The target is the prolyl-tRNA synthetase associated domain-containing protein from Companilactobacillus halodurans.

Target sequence: MNPAERVQEKLTELKIPFEMIEHPPVYTAKEADLYIDRPCVKTKSLFLTDNKKRDFYLVFMADEKKLDMKNFAQIVNQRHLKFASEDALWEKLKLKPGFVSVFGLLNNQSKDVQVYFEKDIVGNLPLTFHPNDNTKTIFIGCEGLFKFLTSLGFEYQLFQI

Starting nanobody, numbered sequentially along the chain: QVQLQESGGGLVQPGGSLRLSCAASGRIYSNNAMSWFRQAPGKEREFVAVAFSVTGRTFYADSVQGRFTVSRDDAKNTVYLQMNSLKPEDTAVYYCAIYQKSSSGRLSEYWGQGTQVTVSA

Here is the predicted structure of the unmutated complex.
Amino acid sequence: MNPAERVQEKLTELKIPFEMIEHPPVYTAKEADLYIDRPCVKTKSLFLTDNKKRDFYLVFMADEKKLDMKNFAQIVNQRHLKFASEDALWEKLKLKPGFVSVFGLLNNQSKDVQVYFEKDIVGNLPLTFHPNDNTKTIFIGCEGLFKFLTSLGFEYQLFQI
Amino acid sequence: QVQLQESGGGLVQPGGSLRLSCAASGRIYSNNAMSWFRQAPGKEREFVAVAFSVTGRTFYADSVQGRFTVSRDDAKNTVYLQMNSLKPEDTAVYYCAIYQKSSSGRLSEYWGQGTQVTVSA
């Protein structure tokens, strides 16, 4: 079963509404935007860790904004944050660079990735994520996305920039 | 509307080269992706290569990486596929496609009729 099929099966099992489109491979939000034909929130996904690589953070925010790393470190009570390595991304989420997605949490068996959403992306428009496959894009509402997270045993936090 | 016309297909021996062309006519918007796909007998159509107008980036399927090169001539609204080191498994009908977004944000998708590439001794 390929990664996208696993995501779709899980969402269907949980009775979470979603839409999916197929397209040629994309590696940036700008490229993906070409194929998006309906209103949605344009987001970016960041995978962060502390200097000692003990805590991991999956952060979703508006694509047009820039994350202030010092401010976010204060929010999560860390002295310093950095982007997690490719090896950590694979270990924790089974994802390659350019594929970071909320749906990678299906692969996080230890439940040790902390999830954060910037408040400005939470609203009535769907969010978009790859279903661990950069030839597909899923449109999912915030209510459904939060149900997905809690059903997998993850807590999530909202934050403000 | 947009019309796509592929050319340059044919019969070639293993190890040989071909260059495919696809000329687009009609209303071409600046935000587009021009792509090549292929379909071998009895198989699903598969992605080969894409060139994005906005980023200028190109991407390739793993099976053709390093052997095929996609390029575009926007003055002629034409995309090319240079195919080197051809193998029998590259035998397929090759299709050109354009995905484009209008100034109002409307997505449209057009396909050519395809051109046959046959790689055999």

All structures and binding effects here are computed predictions, not measurements.

Problem: The first candidate substitutes F52 in the binder's CDR2 and Y99 in its CDR3. Their contacts are unknown, because the starting design, which serves as the baseline, cannot be placed reliably on the target. Should F52S+Y99W be considered a predicted gain-of-binding variant?

Solution: No, it is predicted to lose binding. Its placement is also uncertain, so contacts cannot explain the loss.

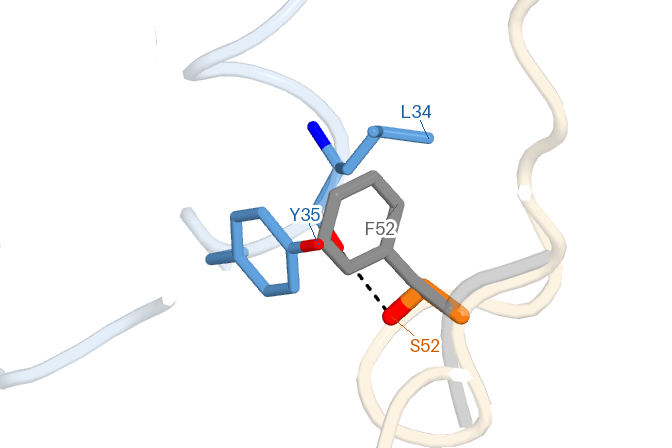
F52S near target L34 and Y35, with the old binder laid onto the new pose, the old side chain gray, the new one orange and target residues blue. Dashes in these pictures mark polar contacts in a single prediction; the discussion ignores those that don't recur across predictions.

Problem: F52W+L107P enlarges the binder's ring at 52 and puts proline in CDR3; neither original residue has known contacts. Can you tell whether it compromises predicted binding?

Solution: Yes, predicted binding is compromised. No dependable pose emerges, and neither substitution can be blamed alone.

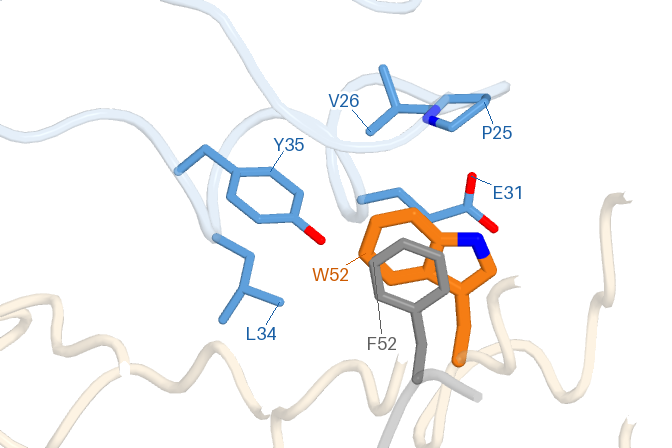
F52W near target P25, V26, E31, L34 and Y35.

Problem: V54M+T55I puts larger hydrophobic side chains at neighbouring CDR2 positions whose partners are undetermined. Does it retain less predicted affinity than the baseline?

Solution: Yes, it is expected to retain less. Docking remains unresolved, leaving the reason open.

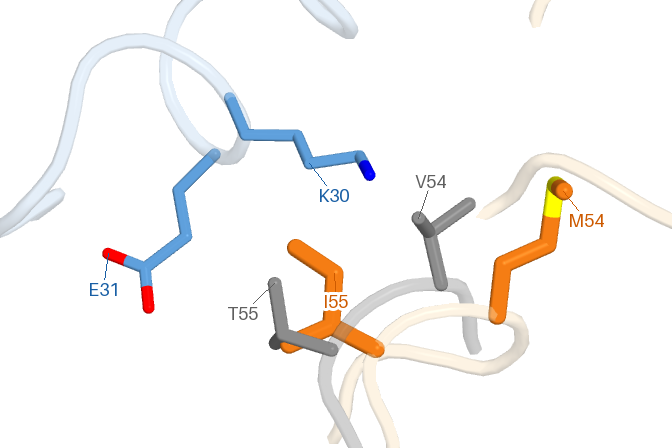
V54M+T55I near target K30 and E31.

Problem: S35D+V50I adds an acid to CDR1 and slight bulk to CDR2, again at positions without established contacts. Is this version predicted to bind better than the baseline?

Solution: No, it is modelled as a poorer binder. Burying a charge could be costly, but there is no reliable structure to support that inference.

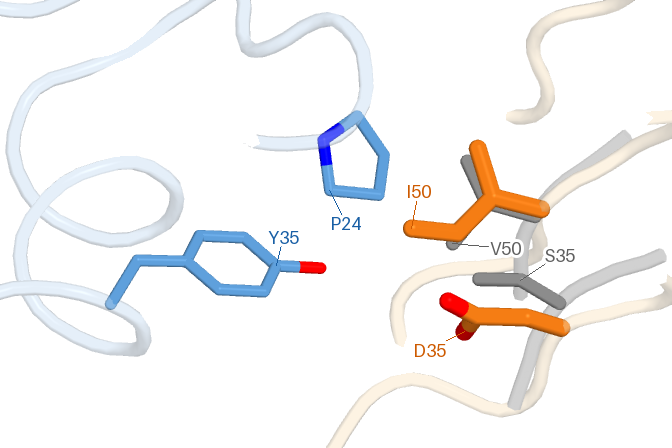
S35D+V50I near target P24 and Y35.

Problem: N32Y+V54I brings an aromatic ring into CDR1 and lengthens a branched CDR2 side chain. The original contacts are unknown. Does it improve predicted binding?

Solution: Yes, greatly. The binder now adopts a credible pose, with Y32 grazing target L34 and I54 brushing target K30. Added hydrophobic surface may help, though such light contacts hardly explain so large a gain. Both substitutions enter the baseline.

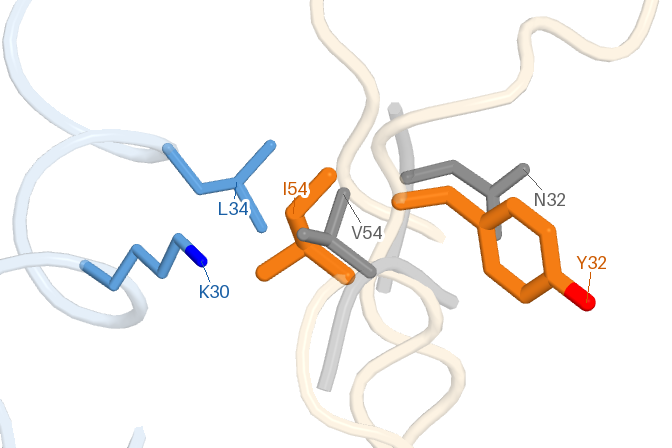
N32Y+V54I near target K30 and L34.

Problem: In CDR2, binder F52 rests against target V26 and E31. Should F52Y, which adds only a hydroxyl, be considered a predicted gain-of-binding variant?

Solution: Yes, the predicted gain is large. Y52 hydrogen-bonds to target Y35 and the backbone of P24 and P25, while nestling among P25, V26, E31, L34 and Y35. Binder F47 and V50 also meet target P24, as binder F37 leaves it. The hydroxyl probably anchors the ring by satisfying polar groups within a largely hydrophobic patch. F52Y joins the baseline.

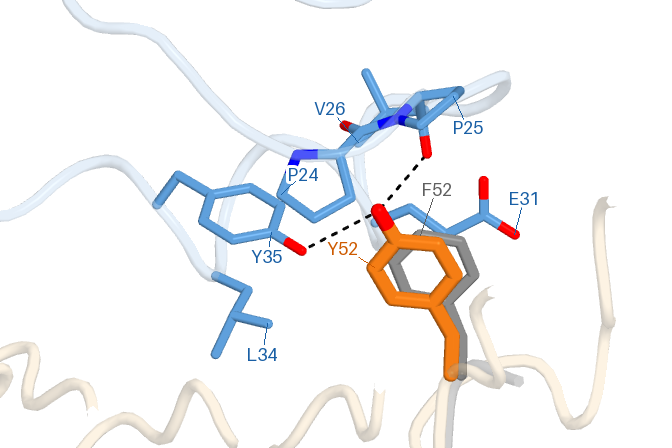
F52Y among target P24, P25, V26, E31, L34 and Y35.

Problem: Binder I54 lies against target K30 and E31, and its CDR2 neighbour T55 touches and hydrogen-bonds to E31. Can you tell whether I54K+T55Y compromises predicted binding?

Solution: Yes, predicted binding suffers. Neither new residue keeps a stable contact, and target P24 loses its packing with binder F47 and its hydrogen bond with Y52. Lysine may be repelled by target K30, and tyrosine may be too bulky to replace threonine.

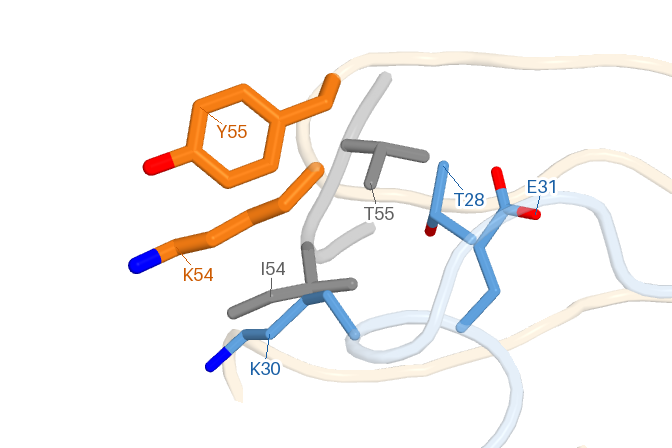
I54K+T55Y near target T28, K30 and E31.

Problem: CDR2's R57 skims target Y27, T28 and E31. CDR3's K101 forms a salt bridge with target D33, hydrogen-bonds to the backbone of D33 and I36, and leans on L34. Does R57T+K101V retain less predicted affinity than the baseline?

Solution: Yes, far less is predicted. The pose changes, leaving T57 faintly touching target E31 and V101 against target H23. Valine cannot reproduce lysine's polar bonds, a likely cause, although R57T may contribute.

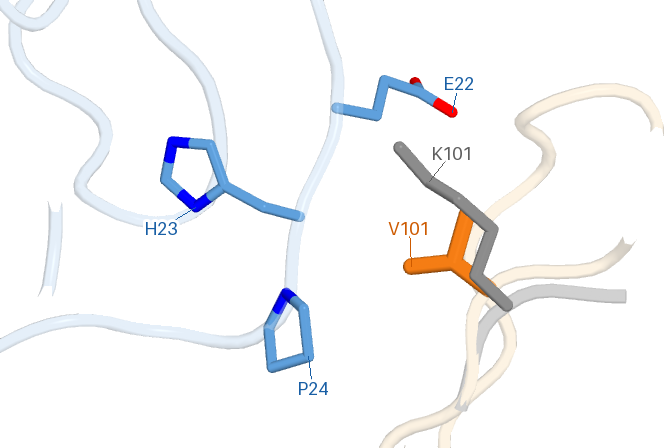
K101V near target E22, H23 and P24, with the old binder laid onto the new pose.

Problem: Binder R106, in CDR3, has no persistent target contact. Is the R106L version expected to be a better binder than the baseline?

Solution: No, they are predicted to be on par. Leucine finds no partner either, which probably explains the tolerance. The baseline keeps R106.

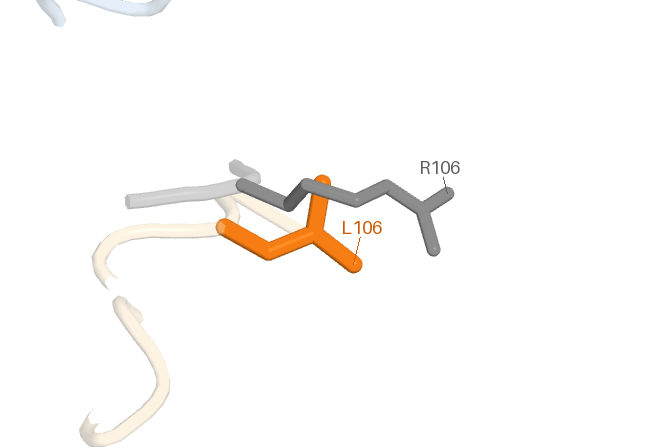
R106L, with no target residue close enough to draw.

Problem: Binder N31 in CDR1 and Q100 in CDR3 each lightly touch target L34. Does N31R+Q100E improve predicted binding?

Solution: No, it is roughly neutral and is not kept. R31 forms a salt bridge with target D33, hydrogen-bonds to the K30 backbone and covers L34. E100 still grazes L34, and binder F37 regains target P24. The cost of removing water from charged groups may offset these additions.

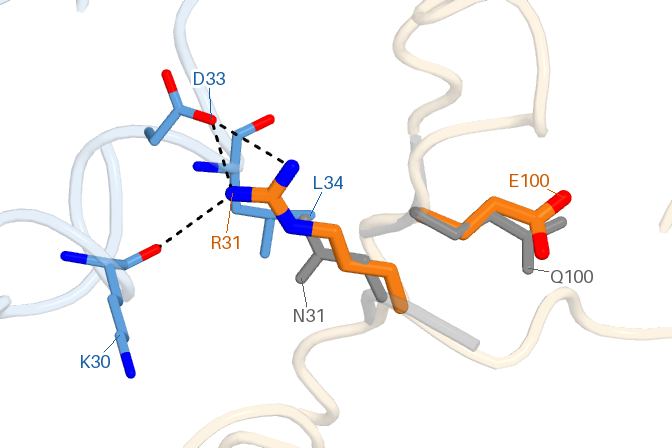
N31R+Q100E near target K30, D33 and L34.

Problem: In CDR1, N31 makes glancing contact with target L34, as S35 does with target P24. Should N31V+S35L count as a predicted gain-of-binding variant?

Solution: No, predicted binding falls sharply, and the binder can no longer be placed reliably. Leucine may crowd target P24, but its effect cannot be separated from valine's.

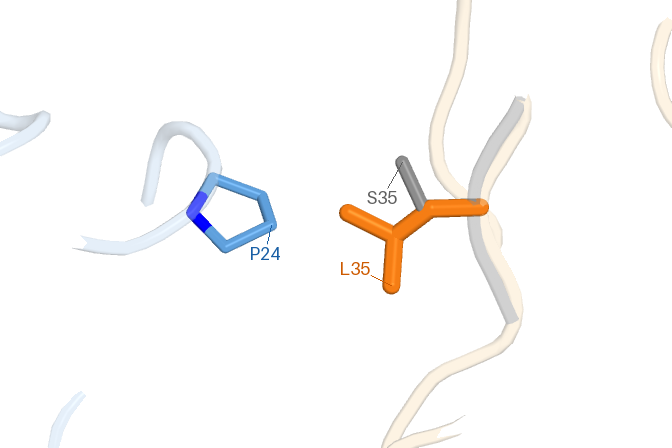
S35L near target P24, with the candidate laid onto the baseline's pose.

Problem: Binder N31 and Y32, in CDR1, both just reach target L34. Can you tell whether N31R+Y32N compromises predicted binding?

Solution: No, predicted binding is intact, and the baseline stands. R31 forms a salt bridge with target D33, and N32 brushes L34. Binder R57 gains packing with target E31, F59 trades E31 for target P25 and V26, and Y52 loses its bond to target P24. Tyrosine at 32 seems dispensable here, unless R31 compensates for it.

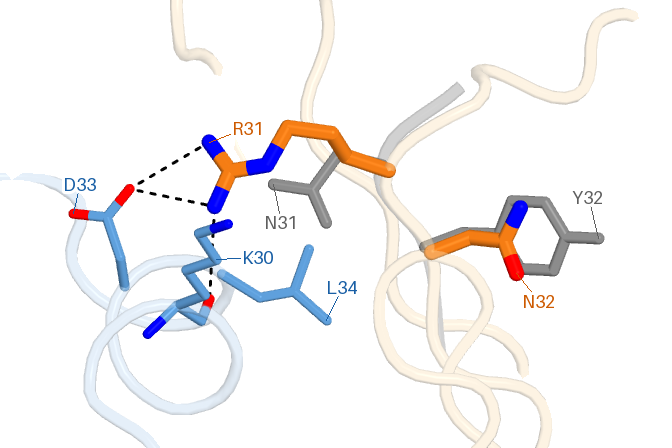
N31R+Y32N near target K30, D33 and L34.

Problem: CDR3's S102 makes no lasting contact with the target. Does S102L retain less predicted affinity than the baseline?

Solution: No, it is expected to retain about the same. L102 is likewise unengaged. Binder Y99 gains packing against target L34 while K101 loses its salt bridge to target D33, changes that may cancel. S102 stays.

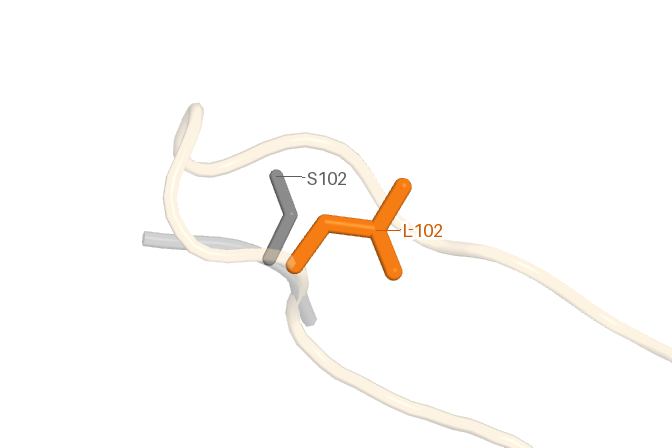
S102L, with no target residue near enough to show.

Problem: CDR2's F59 sits against target Y27 and E31, and CDR3's L107 against target Y35 and D37. Is the F59I+L107V version predicted to bind better than the baseline?

Solution: Yes, it is modelled as the better binder and becomes the baseline. I59 meets target P25 and Y27, and V107 keeps leucine's partners, although Y52 loses its bond to target P24. Smaller branched side chains may fit more comfortably, but neither substitution is tested alone.

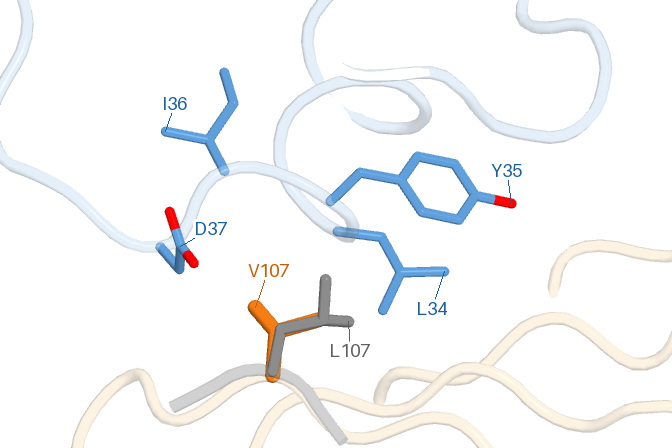
L107V near target L34, Y35, I36 and D37.

Problem: In CDR2, Y52 hydrogen-bonds to target Y35 and the P25 backbone while packing against both and against V26, E31 and L34. Binder I59 contacts target P25 and Y27. Does Y52F+I59F improve predicted binding?

Solution: No, it makes predicted binding far worse. F52 keeps most of the packing but cannot form the hydrogen bonds, and F59 returns to target Y27 and E31. Binder R57 leaves target Y27, and binder K101 moves away from the like-charged target K42. The missing hydroxyl is the likeliest main cause, given the effect of F52Y alone.

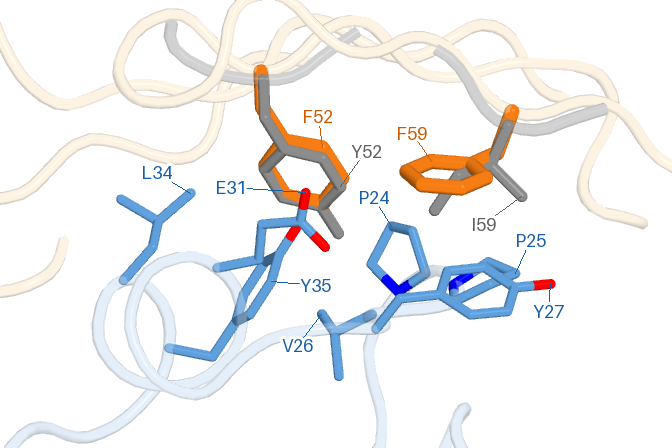
Y52F+I59F among target P24, P25, V26, Y27, E31, L34 and Y35.

The best design carries N32Y+F52Y+V54I+F59I+L107V. It has a confidently modelled interface and is predicted to bind far better than the start.

Final sequence: QVQLQESGGGLVQPGGSLRLSCAASGRIYSNYAMSWFRQAPGKEREFVAVAYSITGRTIYADSVQGRFTVSRDDAKNTVYLQMNSLKPEDTAVYYCAIYQKSSSGRVSEYWGQGTQVTVSA

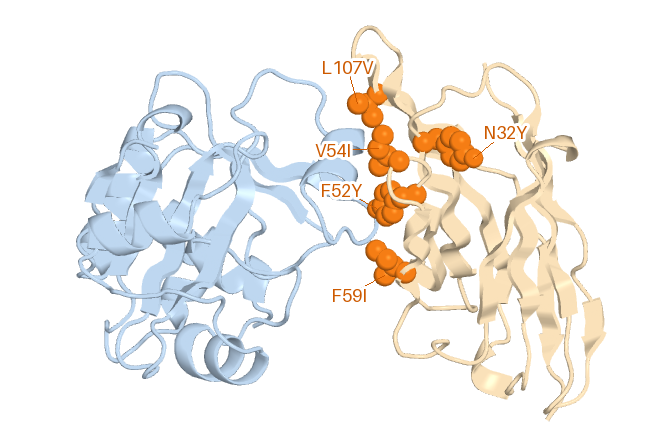
The final complex, with the target pale blue, the binder pale orange and substituted side chains as orange spheres.

The predictions favor a binder that covers the target from P24 to D37 with hydrophobic packing secured by polar bonds. The clearest preference is tyrosine at binder position 52, bonding to target Y35 and the P25 backbone. Lysine at 101 appears to provide another anchor at target D33 and I36, despite nearby target K42. Binder T55 and R57 offer target E31 a small hydroxyl-bearing side chain and a positive charge.

Around these, binder F37, F47, V50 and Y99 supply nonpolar surface for target P24. Branched aliphatic residues appear to suit binder positions 54, 59 and 107, though that evidence comes from paired substitutions.

The predictions argue against removing the Y52 hydroxyl and, less conclusively, against replacing K101 or R57, enlarging S35 or T55, or placing lysine at 54. Leucine at the unengaged positions 102 and 106 brings no predicted benefit, nor do the candidates that add a salt bridge from position 31.